# Substitutions in a minibinder against a DUF3775 protein

The target is a DUF3775 domain-containing protein from Rhodobacterales.

Target sequence: MIEISPSKVARIIIRARTLDAKTGRWDTPMDDAEADSILESRPSDATEDELRSYISDLNSDEQASLVAIMWIGRETYTADDLDEAIETAKAEATAPTEDYLLGIPMLSDYLSAGLDELGYDTEELIDDHLK

Starting binder sequence: PSDAEIERAVKREAEALFRAGRLRELKRLLRRARAEFRRTERPVYARVTVFIGDLVEELRRAQ

Backbone model:
């Protein structure tokens, strides 16, 4: 069982999506006007710092669950391996969790996929935060 | 074999597969490491599982 509220994971997903949009994902062609508008702002530094602090302030059990959810979404572990993934995250934390996770470009996608695999209604959780 | 010998051997194999671009074989190695951890409960297999998973992710992005 995850030791982080799914609501907190949804909050992290939303913030990570915002950060990805502001830092410019260059995988596909985009309207240059939209890209320029995003890049003219400097809120990405504050957004990244805020998300980093939020993850850093989670307790170690919450951080291990967050990493495990990402690993399930990334298919390093399966949902059936949840307890194993959590144990591994606790035992093998060699870098700060916030540094590890924020170095992953697909973080929000992996967290969303991981919650889905664990049986949560991720879209509903996200909608609850956006009301 | 010792934990250190296992770790060095598995990481060497993973790095060779990564450099060769052999994503399918690297994923197979990941599954083996996971199975060995489940079977033995030795922490070294948890460490190499994470290491291989990170390489799989990096290789997937490069392709």
């Amino acid at each position: 069982m995850i030791e982080i509220s799914p609501s907190k994971v949804a909050r992290i997903i939303i913030r990570a999506r915002t950060l990805d949009a502001k830092t410019g994902r260059w995988d596909t062609p985009m309207d240059d006007a939209e890209a320029d508008s995003i890049l003219e702002s400097r809120p990405s530094d504050a957004t990244e710092d805020e998300l980093r602090s939020y993850i850093s302030d989670l307790n170690s059990d919450e951080q291990a669950s967050l990493v495990a959810i990402m690993w399930i979404g990334r298919e390093t572990y399966t949902a059936d391996d949840l307890d194993e993934a959590i144990e591994t995250a606790k035992a093998e934390a060699t870098a700060p969790t916030e540094d590890y996770l924020l170095g992953i470009p697909m973080l929000s996608d992996y967290l969303s996929a991981g919650l889905d695999e664990l049986g949560y209604d991720t879209e509903e959780l996200i909608d609850d935060h956006l009301k | 074999p010792s934990d250190a010998e296992i770790e060095r051997a598995v990481k060497r194999e993973a790095e060779a597969l990564f450099r060769a671009g052999r994503l399918r074989e690297l994923k197979r190695l990941l599954r083996r490491a996971r199975a060995e951890f489940r079977r033995t409960e030795r922490p070294v297999y948890a460490r190499v599982t994470v290491f291989i998973g990170d390489l799989v992710e990096e290789l997937r992005r490069a392709q």

None of these binders has been made or tested; the structures and binding outcomes are all computed predictions.

## Trial 1: R34→N, D54→I and R60→I

The variant with R34→N, D54→I and R60→I loses predicted affinity relative to the starting design. These substitutions remove a positive charge from the binder's second helix and replace two charged residues in its third helix with hydrophobic ones. Neither design can be placed reliably on the target, so contacts cannot explain the loss.

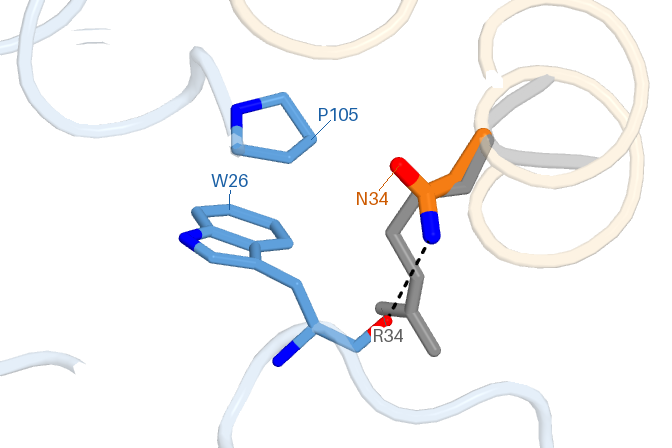
R34→N near target W26 and P105, with the old binder laid onto the new pose (old side chain gray, new one orange, target residues blue). Here and below, any dashes link polar atoms that lie close in one sampled model; the text goes by what most predictions agree on, which may be fewer bonds.

## Trial 2: D54→V

Swap in D54→V alone and the binder ends up with weaker predicted binding. Valine removes a negative charge from the third helix, and its branching close to the backbone is generally a poor fit for helices. Either could matter, but the binding geometry is too uncertain to tell.

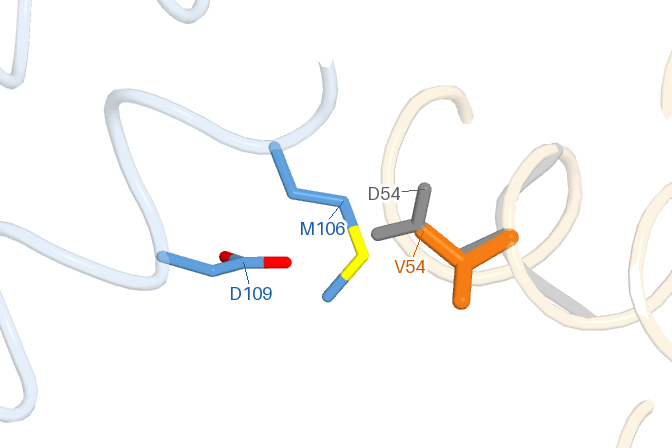
D54→V near target M106 and D109, with the old binder laid onto the new pose.

## Trial 3: A46→N, D54→Y and R60→L

Should the binder carry A46→N, D54→Y and R60→L, its affinity is expected to fall. All three sit in the third helix, where a small side chain becomes larger and polar, and two charges give way to an aromatic ring and a hydrocarbon chain. No dependable arrangement on the target emerges to show which substitution matters.

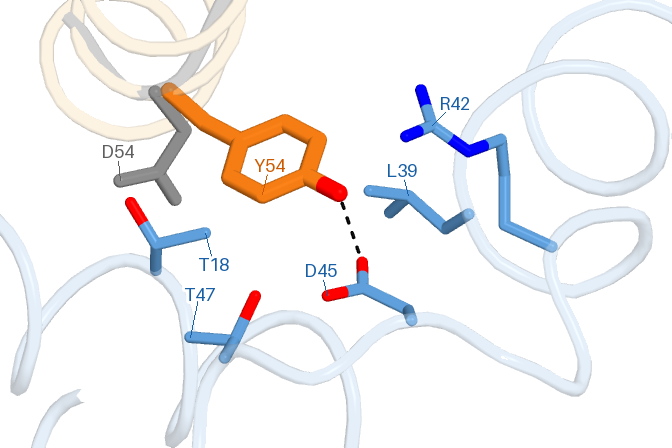
D54→Y near target T18, L39, R42, D45 and T47, with the old binder laid onto the new pose.

## Trial 4: G53→Y, R60→F and R61→I

The mutant combining G53→Y, R60→F and R61→I is predicted to be affinity-reducing. It adds considerable hydrophobic bulk to the third helix, yet still finds no well-defined place on the target. The cause of the loss is unclear, and the starting sequence remains the best design so far.

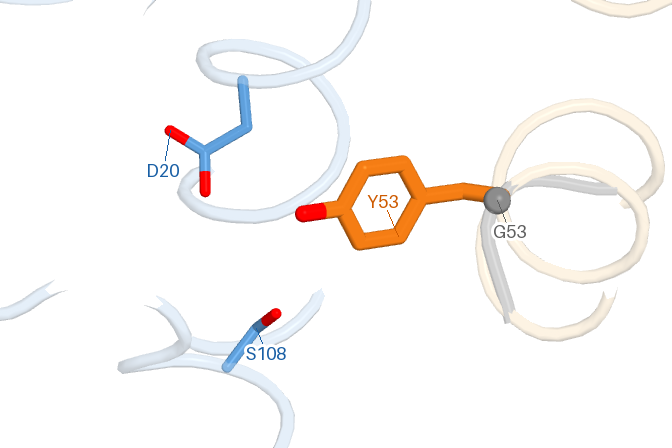
G53→Y near target D20 and S108, with the old binder laid onto the new pose.

## Trial 5: E57→W

The E57→W variant gains a great deal of predicted affinity. Unlike the glutamate version, it settles into a definite position on the target. The tryptophan, in the third helix, rests against target R74, I104, P105 and Y110, and forms a hydrogen bond with Y110.

Tryptophan offers a broad ring and a hydrogen-bond donor, which plausibly suit this mix of nonpolar and polar neighbors. Removing the glutamate may also contribute. E57→W is carried forward in the new best design so far.

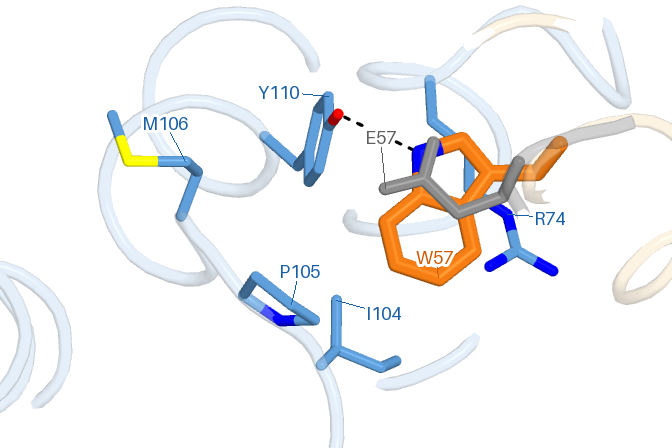
E57→W with target R74, I104, P105, M106 and Y110.

## Trial 6: A46→L

Put in A46→L and the modelled binding ends up far weaker. In the best design so far, this third-helix alanine nestles against target T88, A91 and E92. With leucine, the binder loses its well-defined placement. The likely reason is that the two proteins approach too closely here to accommodate much more than a methyl group.

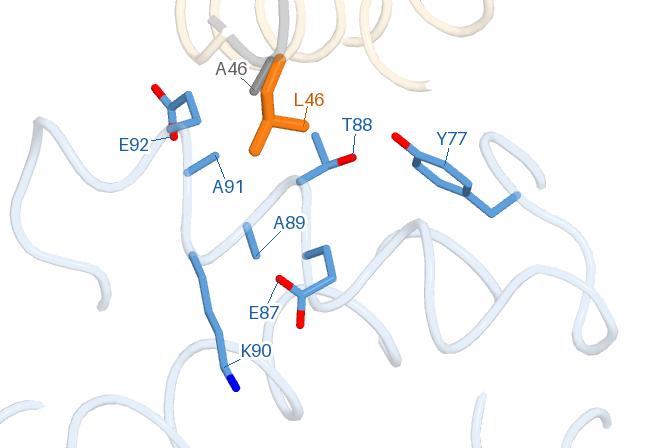
A46→L laid onto the earlier design's pose, with target Y77 and the stretch from E87 to E92.

## Trial 7: T49→L

If the binder carries T49→L, its predicted affinity falls sharply. The threonine lies about one helical turn from binder A46 and also leans on target T88. The leucine variant cannot be positioned reliably. A longer side chain may crowd the same target helix, though there are no trustworthy new contacts to confirm that.

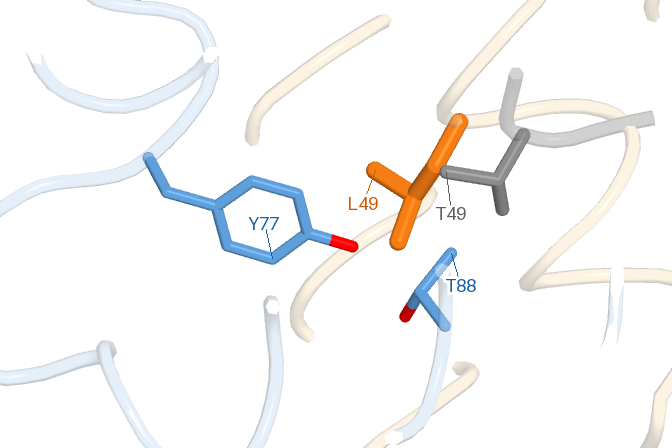
T49→L with target Y77 and T88.

## Trial 8: L30→V

The prediction classes the L30→V mutant as strongly affinity-reducing. L30, in the binder's second helix, only grazes target T76, yet valine leaves the complex without a dependable arrangement. So light a contact does not explain so large a loss. Perhaps leucine supports the binder's own fold better than the shorter, less helix-friendly valine.

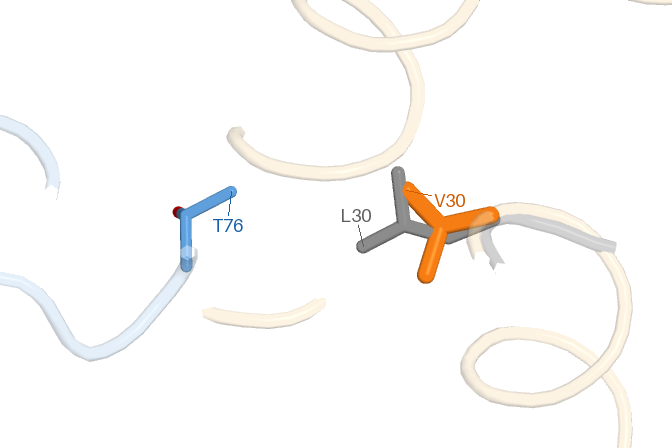
L30→V with target T76.

## Trial 9: D54→P

The D54→P variant suffers a large loss of predicted affinity. In the best design so far, the aspartate forms a salt bridge with target R74 and lies against target Y100, to which it also hydrogen-bonds. Proline's side chain can make neither polar interaction, and it tends to disrupt helices. Either effect could explain why the binder no longer docks in a definite way.

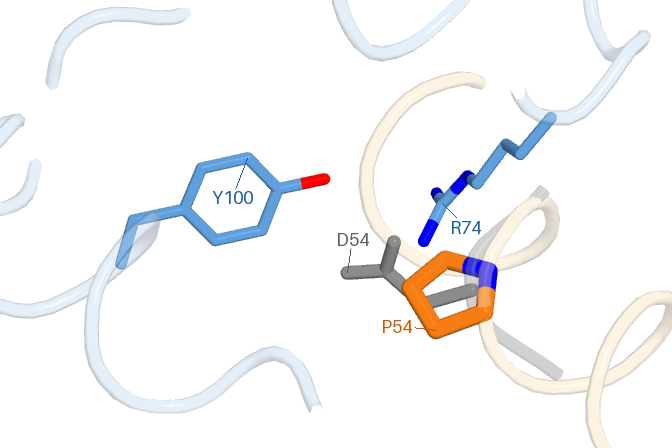
D54→P laid onto the earlier design's pose, with target R74 and Y100.

## Trial 10: R61→G

Swap in R61→G and the binder comes out weaker in the prediction. The arginine, near the end of the third helix, brushes target P105, while glycine makes no consistent contact. Losing that touch may count, and glycine's flexibility may also fray the helix end. The best design so far still carries only E57→W.

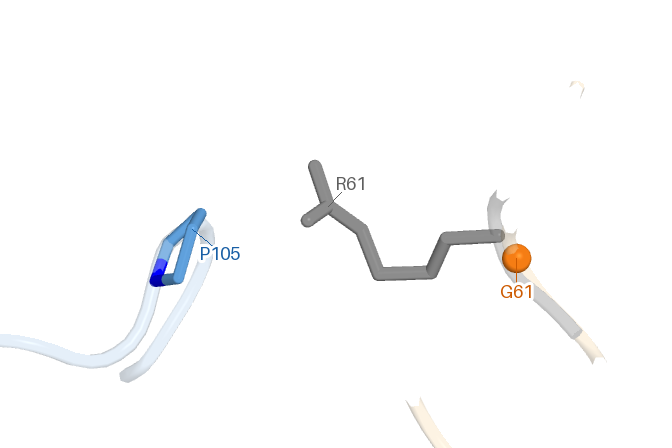
R61→G with target P105.

## Trial 11: E41→K

Should the binder carry E41→K, its affinity is predicted to rise. The glutamate sits in the loop between the binder's second and third helices and has no lasting contact with the target. Lysine reaches target E87, lying against it and forming a salt bridge.

Reversing the charge appears to turn an idle position into a partner for an acidic target helix. E41→K joins E57→W in the best design so far.

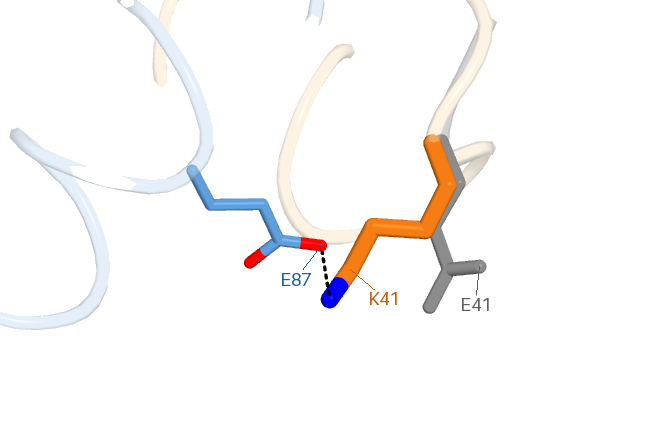
E41→K with target E87.

## Trial 12: F37→S, D54→S and R61→P

The mutant with F37→S, D54→S and R61→P is computed to be strongly affinity-reducing. Beforehand, F37 in the binder's second helix presses against target E87, T88 and A91. Binder D54 engages target R74 and Y100, and binder R61 skims target W26 and P105.

Afterward, the binder's placement is uncertain. It has shed an aromatic surface and a salt-bridging charge while taking a proline into a helix, and this trial cannot separate those effects.

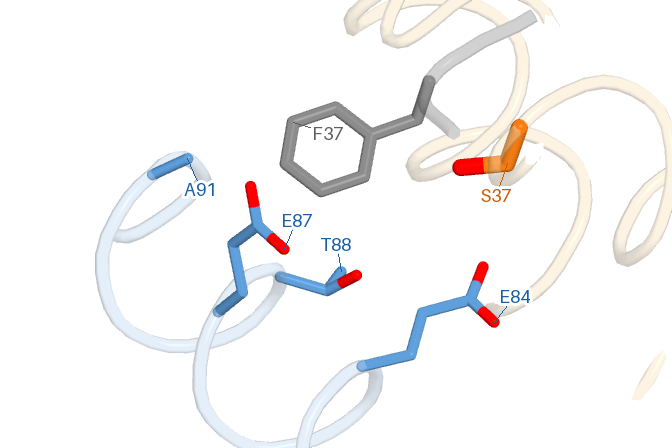
F37→S with target E84, E87, T88 and A91.

## Trial 13: A46→S

The A46→S variant loses a great deal of predicted affinity. Where alanine meets target T88, A91 and E92, serine keeps only T88. The change also spreads: binder F37 loses contact with target T88 and A91, and binder R34 loses its salt bridge to target E84. A new salt bridge from binder R38 to target D81 and a contact between binder T49 and target Y77 apparently do not compensate.

Together with the leucine result, this suggests that position 46 needs to be both small and nonpolar.

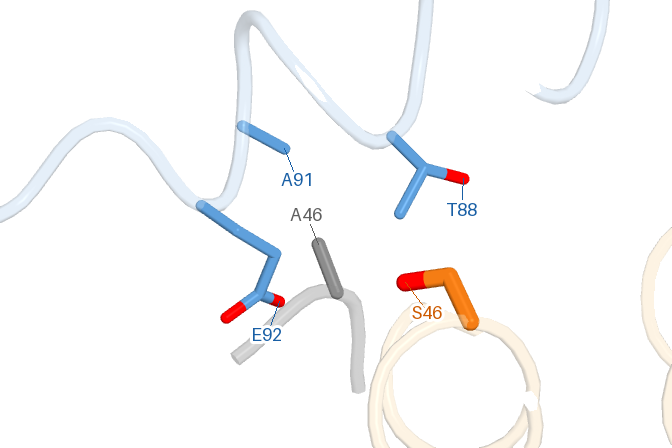
A46→S with target T88, A91 and E92.

## Trial 14: F37→K

Introduce F37→K and the binder ends up with far weaker predicted binding. Lysine forms salt bridges with target E84 and E87, but gives up the ring's close fit against target E87, T88 and A91. Binder R34 and R38 both lose their salt bridges to target E84, and R38 no longer rests against it, although binder T49 gains contact with target Y77.

The lysine may simply compete with its neighbors for an acid they already use, at the cost of a useful nonpolar surface.

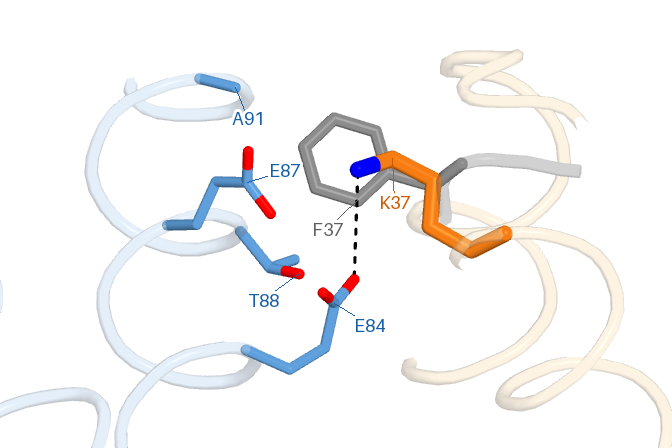
F37→K with target E84, E87, T88 and A91.

## Trial 15: D54→L

If the binder carries D54→L, its affinity is expected to drop steeply. The salt bridge to target R74 dwindles to a glancing contact, and the interactions with target Y100 disappear. Binder R47 also loses contact with target T94.

Leucine resembles aspartate in shape and sits comfortably in helices, so this result points to the carboxylate more directly than the proline result does. The design with E41→K and E57→W remains the best so far.

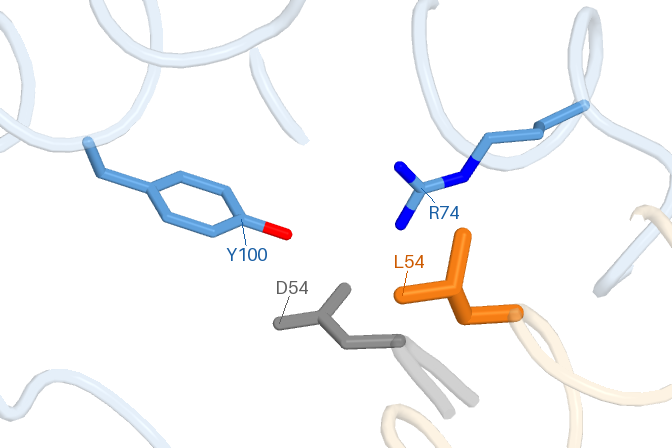
D54→L with target R74 and Y100.

## Trial 16: R42→E, R47→K and W57→D

The mutant combining R42→E, R47→K and W57→D is predicted to be affinity-enhancing. Binder position 42, in the loop, makes no consistent target contact with either side chain. In the third helix, K47 keeps the arginine's contact with target E92 but not with T94. Binder D57 gives up target I104 and P105, while still meeting R74 and Y110 and hydrogen-bonding to Y110. Binder R60 loses a salt bridge to target E75.

These contact losses do not explain the gain, and no single substitution can take the credit. Aspartate may suit the positive charge of target R74, though the starting glutamate shows that a negative charge alone is not enough. All three substitutions are carried forward.

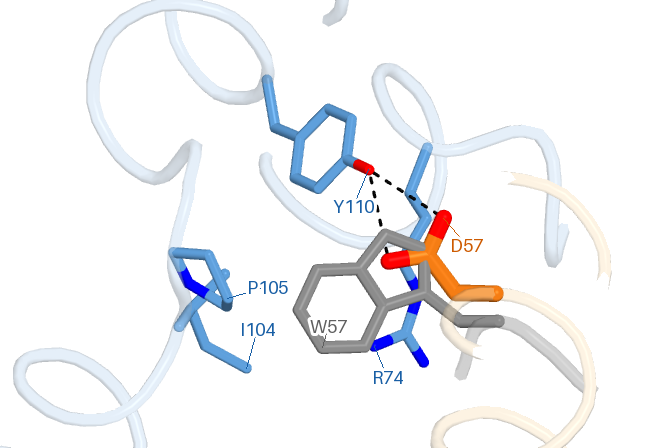
W57→D with target R74, I104, P105 and Y110.

## The design with E41→K, R42→E, R47→K and E57→D

The best design overall comes from trial 16. It is predicted to bind far better than the starting design, with a confidently modelled interface.

Final binder sequence: PSDAEIERAVKREAEALFRAGRLRELKRLLRRARAEFRRTKEPVYAKVTVFIGDLVDELRRAQ

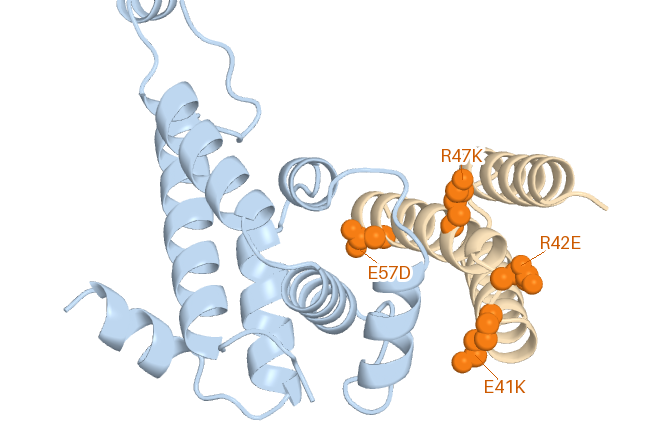
The whole final complex, with the target pale blue, the binder pale orange and the side chains that differ from the start as orange spheres.

## What this target wants from a binder

The predictions favor a close nonpolar fit against the target helix bearing T88 and A91, with an aromatic ring at binder position 37 and alanine at 46. Around that patch, they favor positive side chains: binder R34 pairs with target D81 and E84, binder R38 with E84, and binder K41 with E87. Of these charges, only K41 is supported by a single substitution.

Along the third helix, they favor aspartate at 54, facing target R74 and Y100. Position 57 appears to benefit from meeting target R74 and hydrogen-bonding to Y110, as both tryptophan and aspartate do, although aspartate is tried only alongside other substitutions. Binder V50, never varied, supplies a hydrophobic side chain against target W71, E92 and Y100. Binder K47 and R61 add contacts with target E92 and P105, respectively.

The predictions argue against bulk or polarity at 46, leucine at 49, valine at 30, removing the carboxylate at 54, and proline or glycine at the third-helix positions tried. They also show that placement matters for charge: lysine improves predicted binding at the previously idle position 41, but greatly weakens it when it replaces the ring at 37.